The target was a PLD phosphodiesterase domain-containing protein from Campylobacterales.

Target sequence: MDTTVIKLFATLIDTSNFNAKNKAFKENIEKFSNLTAEAIQKQVNLELDLSEGATIETAQHKEYLLYALKNAKQAVYIHSPWVRHKVVKEYEKDIESALQKGIKVSIKYGLKPRNRFEKAPIDPESKMLFDKWDKSYPNFKANTDDNHSKILICDDEFMIVGSFNWLSFGGLADKDGDIRGETSSVVKNLDSIQKEIDKFKK

Starting nanobody, numbered sequentially along the chain: QVQLQESGGGLVQPGGSLRLSCAASGDVRSIKVLGWYRQSPGKQRELVATINSEGGTNHVYSVKGRFTISRENAKNAWYLQMNSLKPEDTGVYYCHAKINAWLDSWGQGTQVTVSS

The predicted pose of the binder on its target:
């Protein structure tokens, strides 16, 4: 826990003259709440390895997507061959917040089923969310692409490439306690990132 | 297929107001959502406000309470009322129409300068 958060908390506990300090007490609680949220976000950012070639294991992927949605200054690009509401709804508020801030959110999906027994690449509830965002936000784009790639891009700052299905897999253990192993790597090379961004603009 | 023409930009003092207009022609029924963007010197183009076909609006935090996007269906026109203007609002303002996930249209831009 950040030392600043501890100091602020100790300041908020000082109630030696409770009645005279009621207004100050309320103001300090509000400041502490805002500072605490900022400190938590800063600590999460410090724990993410965004260096070139960093390896990302299964359970870490969610935090990279949340980081991108909360910290992007221009755009977030997501390629997920499949889209499932169980996973998308975990990011719904973060996606909407990014869109309301004017951040571009661009999603590619839609790996075609290989036969009649395979599920559609997007379920109806996720499609309804995409349609809602498409109608309300010019900075939201969702396009189909019959491609098995799994990519997350935040601005031109970093790209994550690997095996993790960003919008269809939660990274949680199955019923037997086993976690499906997924690995990804961080790419910081600007030419490589821009080349992938260009594929989303089509 | 959709052409957009901005107007209403100009020079104004801090605290002043301007109203930008965006006139659309062509296949205007295809517009799903219209947005105003701006590009300040040395910065990338950023979204300012949006209005969808159902009249729902969104304004980014830096302009909320000061700017209001609106539409006039009869004239195929959209407006950005900008009040309480600040020097940091200076930039080129663009009208943008989203047609679908693949297709959009931009206006040419109109300069807004807020300076004492």
């Amino acid at each position: 826990m950040d030392t600043t958060v501890i100091k602020l908390f100790a300041t908020l506990i000082d109630t030696s003259n409770f009645n005279a300090k009621n207004k100050a007490f309320k103001e300090n609680i509000e400041k502490f709440s805002n500072l605490t949220a900022e400190a938590i976000q800063k600590q999460v950012n410090l724990e993410l390895d965004l260096s070139e070639g960093a390896t990302i294991e299964t359970a870490q992927h969610k935090e990279y997507l949340l980081y991108a949605l909360k910290n992007a200054k221009q755009a977030v690009y997501i390629h997920s061959p499949w889209v499932r509401h169980k996973v998308v709804k975990e990011y719904e508020k973060d996606i909407e917040s990014a869109l309301q801030k004017g951040i571009k959110v661009s999603i590619k999906y839609g790996l075609k089923p290989r036969n009649r027994f395979e599920k559609a690449p997007i379920d109806p509830e996720s499609k309804m969310l995409f349609d809602k965002w498409d109608k309300s936000y010019p900075n939201f784009k969702a396009n189909t692409d019959d491609n098995h790639s799994k990519i997350l891009i935040c601005d031109d700052e970093f790209m994550i490439v690997g095996s993790f299905n960003w919008l269809s897999f939660g990274g949680l253990a199955d019923k037997d306690g086993d976690i499906r192993g997924e690995t990804s790597s961080v790419v910081k090379n600007l030419d490589s990132i821009q080349k992938e961004i260009d594929k989303f603009k089509k | 297929q959709v052409q957009l023409q901005e107007s209403g930009g100009g020079l104004v003092q801090p605290g002043g107001s301007l109203r930008l207009s965006c006139a659309a022609s062509g296949d205007v029924r295809s517009i799903k959502v219209l947005g105003w963007y701006r590009q300040s010197p040395g910065k990338q183009r950023e979204l300012v406000a949006t209005i969808n076909s159902e009249g729902g609006t969104n304004h980014v935090y830096s302009v909320k309470g000061r700017f209001t996007i609106s539409r006039e269906n009869a004239k195929n026109a959209w407006y950005l009322q900008m009040n309480s203007l600040k020097p940091e609002d200076t930039g080129v303002y663009y009208c943008h129409a989203k047609i679908n996930a693949w297709l959009d249209s931009w206006g040419q831009g109109t300069q807004v300068t807020v300076s004492s």

All structures and outcomes here came from computation, and none was measured in an experiment.

## Step 1: N58D

The binder swap N58D ranked lower than the starting design and was dropped. In CDR2, N58 had hydrogen-bonded to the backbone of target Q100 and rested against Q100 and Y137. The variant could not be placed confidently, so its contacts were unknown. Aspartate is about the size of asparagine but trades a hydrogen-bond donor for a negative charge, which may have been a poor match for that backbone.

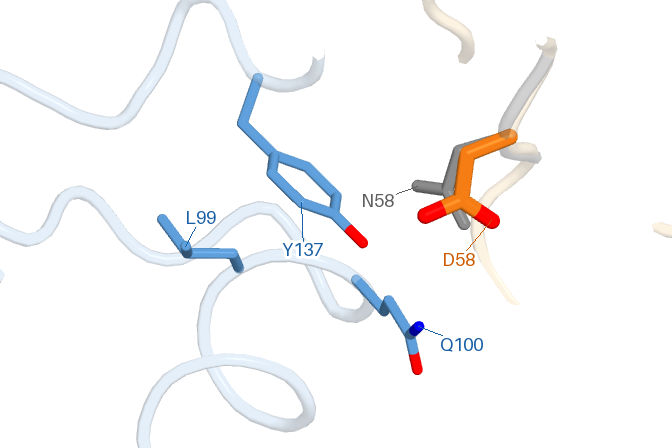
N58D, overlaid on the earlier pose near L99, Q100 and Y137, with the old side chain gray, the new one orange and target residues blue. Here and below, any dashes link polar atoms that lie close in one sampled model; a bond that most other predictions lack is treated as absent in the text.

## Step 2: K32F+A101G+D104E

K32F+A101G+D104E brought a large predicted gain and became the best design so far. In CDR1, K32 had formed a salt bridge with target D134, whereas F32 lay against both D134 and K135. Binder V33 gained contact with target K135 and S136, and binder K98 packed against D134, although framework Q44 lost its hydrogen bond to target Q74.

In CDR3, position 101 went from grazing target residues 141–143 to grazing D134, and position 104 still only brushed K141. A closer fit around the target's 134–136 helical segment plausibly outweighed the lost bonds, but no single swap could be credited.

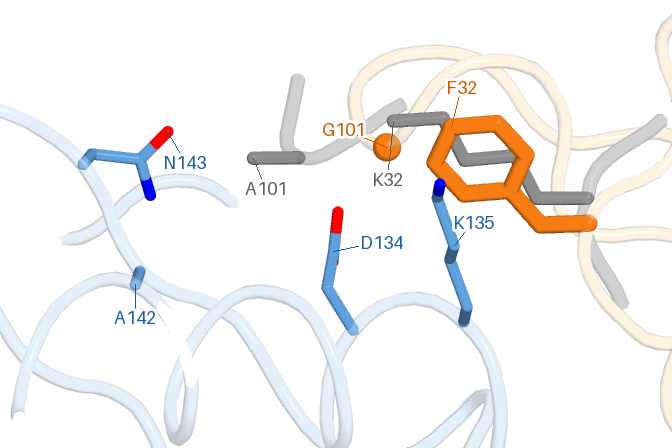
K32F and A101G beside target D134, K135, A142 and N143.

## Step 3: T50I

Predicted binding was sharply reduced by T50I. The CDR2 threonine had sat against target P138, and with isoleucine there was no reliable model of the complex. A more hydrophobic side chain might seem a natural partner for proline, but hydrophobicity alone did not appear to be enough. Isoleucine's shape or its lack of a polar group may have mattered.

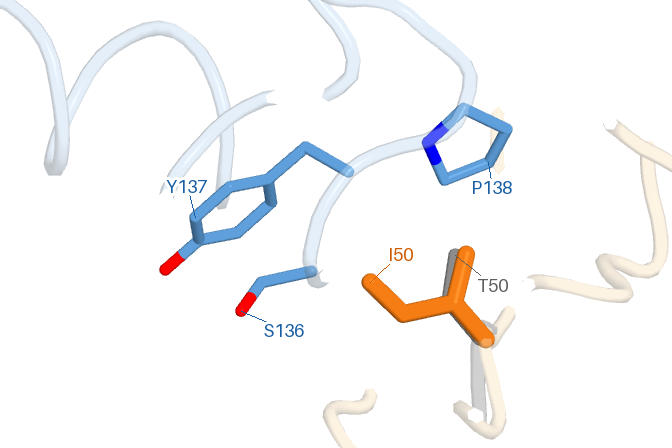
T50I next to target S136, Y137 and P138.

## Step 4: F32Y+V33Y+G101N

F32Y+V33Y+G101N was far inferior by the score, and its binding position was uncertain. Binder F32 and V33 had together covered target D134, K135, S136 and P138, while G101 had only skimmed D134. All three swaps added bulk and polarity. A tyrosine in valine's small space could have crowded the interface, though this step did not isolate it.

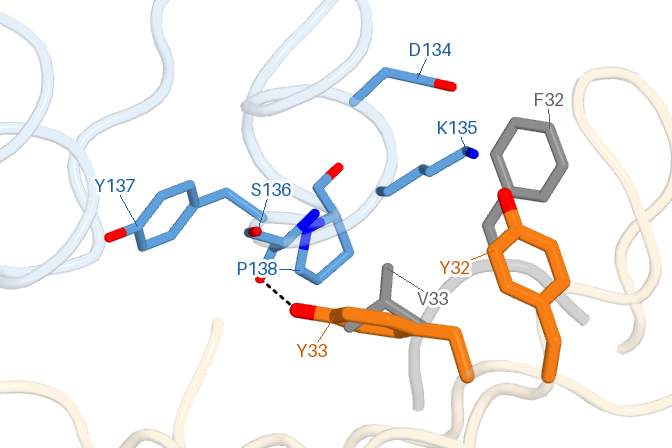
V33Y and F32Y along target residues D134 to P138.

## Step 5: F32L+V33A+N58D

F32L+V33A+N58D also ranked much lower, with no trustworthy pose. This time the two CDR1 side chains shrank, probably leaving less surface to cover target D134, K135, S136 and P138. The variant also carried N58D, which faced target Q100 and had already been unfavorable alone, so the CDR1 swaps could not be judged separately.

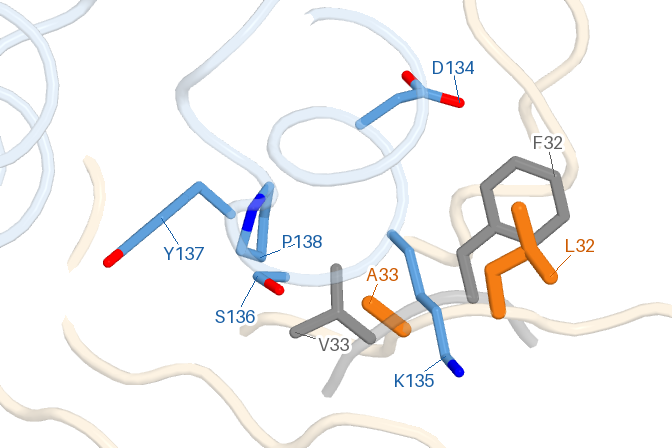
V33A and F32L facing target residues D134 to P138.

## Step 6: F32K+N100S+E104T

F32K+N100S+E104T was a predicted loss. Restoring lysine at binder position 32 restored the salt bridge to target D134. Binder Q44 regained its bond to target Q74, and L47 touched target N139. However, V33 lost its packing on target K135 and S136, and K98 its packing on D134. In CDR3, neither residue tried at 100 held a steady contact, and T104 lost the light touch on target K141.

This largely reversed the contact changes of step 2. It suggested that phenylalanine suited position 32 better than a charge pair did, although the accompanying swaps left that unproven.

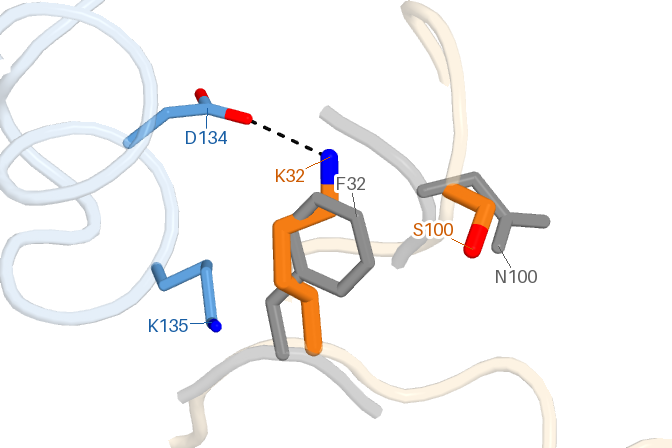
F32K and N100S, shown with target D134 and K135.

## Step 7: N58L+K98R+G101L

N58L+K98R+G101L was predicted to be very harmful, and no dependable pose emerged. Binder K98, in CDR3, had hydrogen-bonded to the backbone of target D134, Y137 and F140, formed a salt bridge with D134 and packed on P138. Arginine keeps the charge, but its broad, flat tip may not fit where lysine's compact one did. The leucines also removed the binder's N58 bond to target Q100 and added bulk near D134, so the cause was ambiguous.

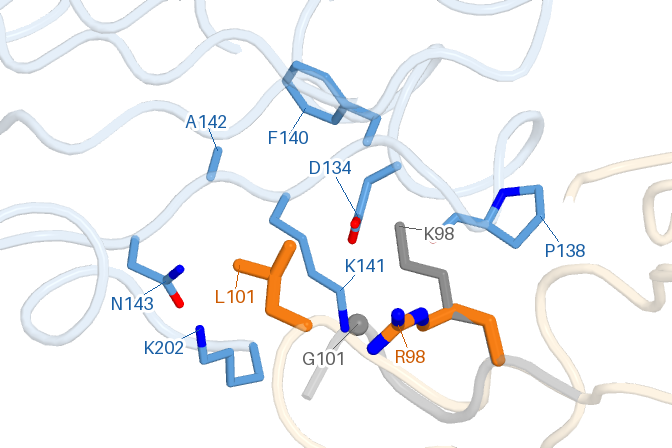
K98R and G101L, superimposed on the earlier pose among target D134, P138, F140 to N143 and K202.

## Step 8: V33D+N58T+K98W

With V33D+N58T+K98W, the design ranked far lower and could not be positioned reliably. Tryptophan could hardly reproduce the charged bonding network of binder K98. Aspartate put a charge where V33 had packed on target K135, S136 and P138, and threonine shortened the side chain that had reached target Q100. Any of these could have contributed.

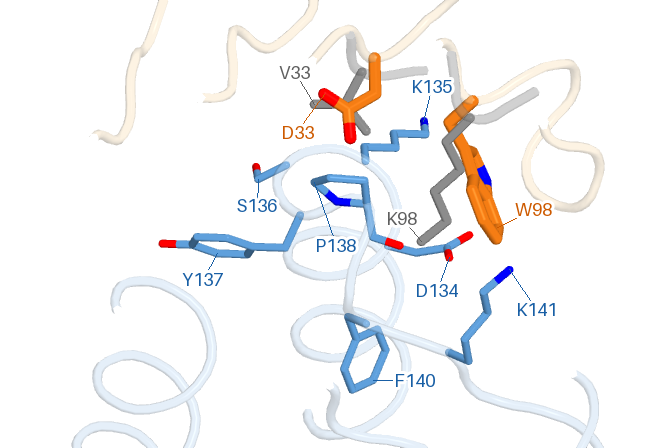
K98W and V33D, laid over the earlier pose beside target residues D134 to K141.

## Step 9: E104F

The single swap E104F produced a large predicted loss. Binder E104 had only brushed target K141, F104 made no lasting contact, and binder N52 lost its hydrogen bond to target S136. These small changes did not fully explain so large a drop. An acidic residue near K141 may have offered a useful electrostatic attraction, or phenylalanine may have disturbed CDR3.

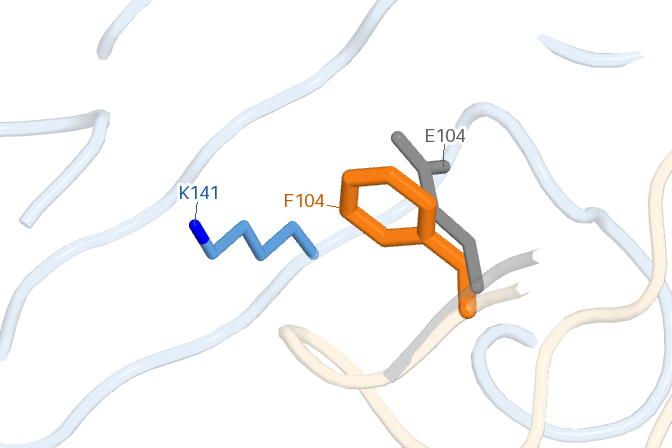
E104F and target K141.

## Step 10: F32K+G101P+E104S

F32K+G101P+E104S scored far below the best design so far, leaving the pose unresolved. It removed the aromatic ring from target D134 and K135 and the acid from the neighborhood of K141. Proline also replaced a flexible glycine and may have forced CDR3 into another shape. These effects could not be separated.

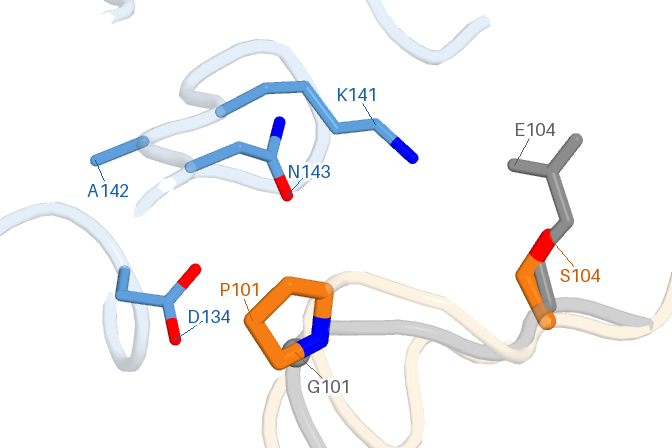
G101P and E104S, overlaid on the earlier pose near target D134 and K141 to N143.

## Step 11: V33A+N52V+K98R

Predicted binding fell steeply with V33A+N52V+K98R, and the modelled complex was too uncertain to interpret. Valine could not make the side-chain hydrogen bond that binder N52 had made to target S136, and alanine offered less surface to P138. Arginine again replaced the heavily bonded K98, but as before it came with other plausible causes.

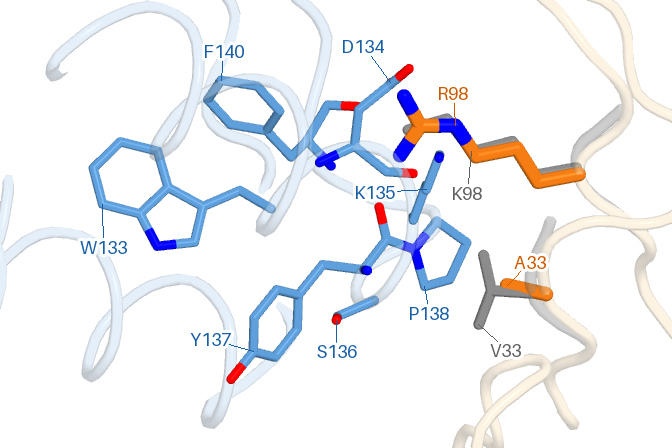
K98R and V33A, placed on the earlier pose along target W133 to P138 and F140.

## Step 12: F32W+T50L+H96V

F32W+T50L+H96V was markedly inferior by the score and yielded no convincing pose. Tryptophan enlarged the ring that had lain on target D134 and K135. The other swaps put aliphatic side chains around target P138, which binder T50 had packed against and H96, at the base of CDR3, had grazed. The result echoed T50I, without establishing that leucine was responsible.

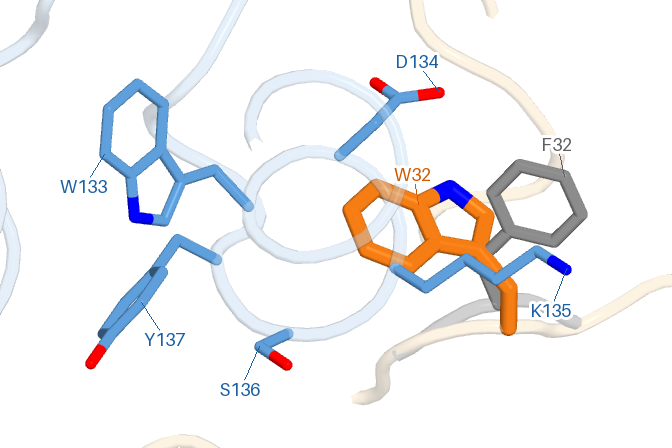
F32W, superimposed on the earlier pose by target residues W133 to Y137.

## Step 13: T50W

T50W ranked higher and became the best design so far. Threonine had touched only target P138, whereas tryptophan spanned Q100, Y137 and P138 and hydrogen-bonded to the backbone of S136. Its broad ring and NH donor probably supplied what isoleucine and leucine could not.

The surrounding contacts shifted too. Binder S53 gained a backbone-to-backbone bond with target K135, L47 reached N139, and G101 now bonded to D134 through its own backbone. Binder N52 traded its hydrogen bond to target S136 for packing, N58 bonded to Q100 itself instead of its backbone, and F32 lost contact with D134. The N52 bond lost in step 9 thus seemed dispensable, at least with W50 present.

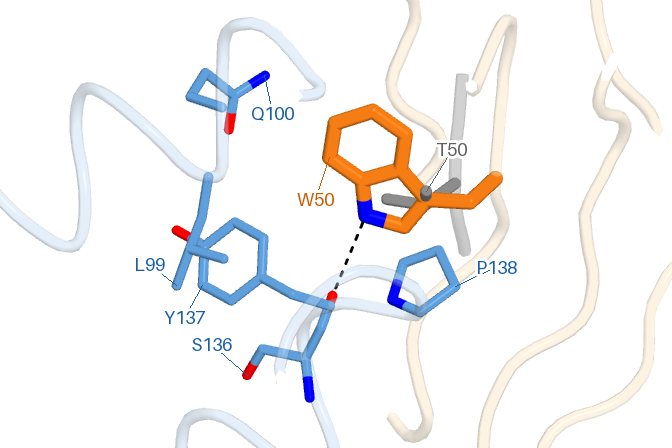
T50W among target L99, Q100, S136, Y137 and P138.

## Step 14: S53A+N58L+G101M

S53A+N58L+G101M was predicted to do considerable harm, and the binder had no well-defined placement. Binder S53 had bonded to the backbone of target K135, N58 to Q100, and G101 to D134. All three replacements were nonpolar. Backbone bonds could in principle have survived, but leucine could not replace the asparagine's bond, and methionine may have been a poor neighbor for the acidic D134.

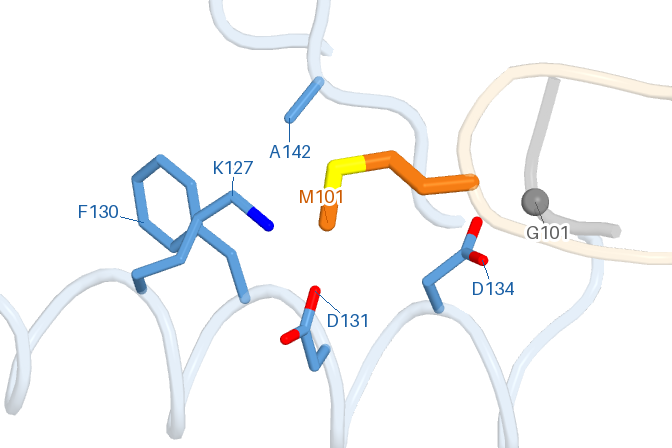
G101M near target K127, F130, D131, D134 and A142.

## Step 15: S53E+H96Y+G101H

Predicted binding improved with S53E+H96Y+G101H, which became the best design so far. In CDR2, E53 kept the backbone-to-backbone bond with target K135 and added packing against it, though no salt bridge appeared. Binder Y96 packed on target P138, which histidine had only grazed. H101 lay against target D131 and D134 and hydrogen-bonded to D134, and binder F32 regained its contact there.

Position 101 therefore had room for a sizable side chain, and histidine's polar ring plausibly suited the two aspartates. Each swap added contact, so none could claim the gain alone.

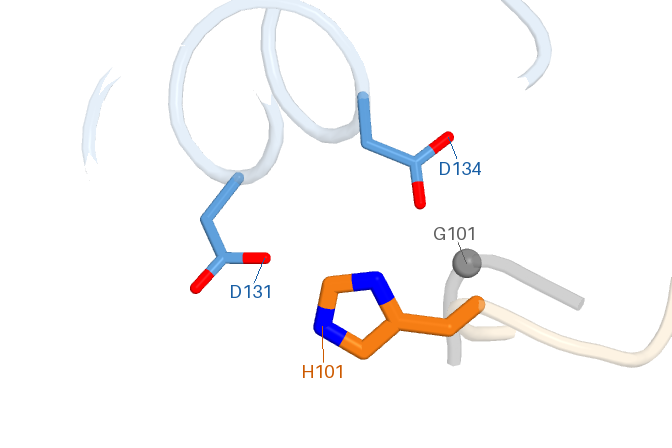
G101H against target D131 and D134.

## Step 16: V33I+Y96W+K98I

V33I+Y96W+K98I ranked much lower and gave no credible pose. All three binder positions had touched target P138, so enlarging two of them may have crowded it. Isoleucine at 98 also could not make lysine's salt bridge to target D134 or its bonds to the backbone of D134, Y137 and F140. That was a likely cause, though not an isolated one.

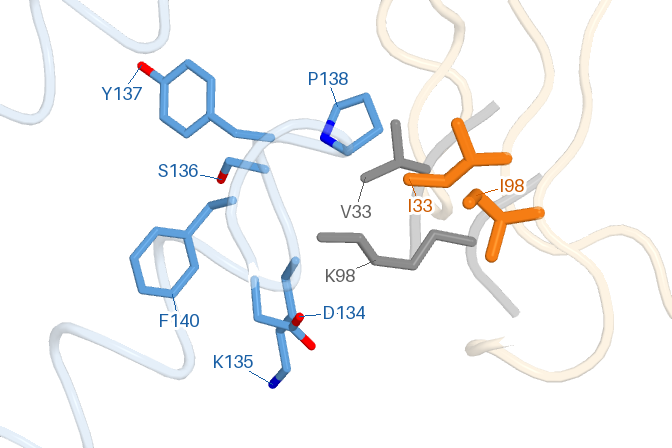
K98I and V33I beside target D134 to P138 and F140.

## The overall best design

The design from step 15 was the best overall, ranking far above the start with a confidently predicted interface. It carried K32F+T50W+S53E+H96Y+A101H+D104E, and its E104 formed a salt bridge with target K141.

Final sequence: QVQLQESGGGLVQPGGSLRLSCAASGDVRSIFVLGWYRQSPGKQRELVAWINEEGGTNHVYSVKGRFTISRENAKNAWYLQMNSLKPEDTGVYYCYAKINHWLESWGQGTQVTVSS

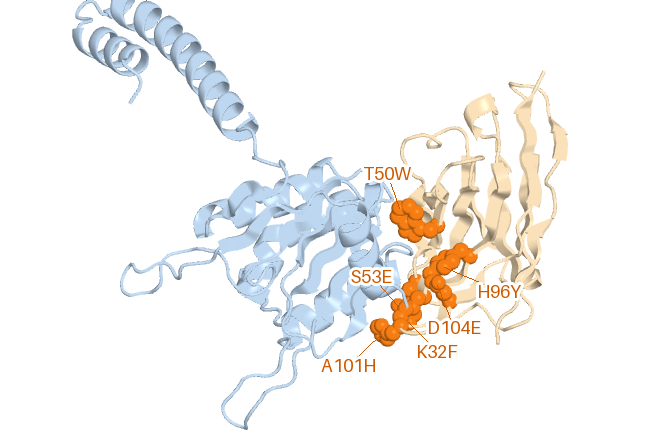
The whole final complex, with the target pale blue, the binder pale orange and side chains that differ from the start as orange spheres.

## What the predictions favored

The predictions favored a binder that enclosed target P138 and the adjoining 134–136 helical segment. Binder V33, Y37, L47, W50, Y96 and K98 surrounded the proline. Tryptophan at 50, combining a broad surface with a hydrogen-bond donor, was the only improvement traced to a single swap.

Along the helix, the preferred design had phenylalanine at 32 against target D134 and K135, a compact valine at 33, glutamate at 53 against K135, and histidine at 101 against D131 and D134. Lysine at 98 tied together D134 and the nearby target backbone. At the edges, asparagine at 58 bonded to target Q100, and glutamate at 104 paired with K141.

The predictions argued most directly against aspartate at 58, isoleucine at 50 and phenylalanine at 104. Every variant that replaced K98 or V33 also ranked far lower, as did those with asparagine, leucine, proline or methionine at 101. Those swaps always came in combination, so they were grounds for caution rather than firm rules.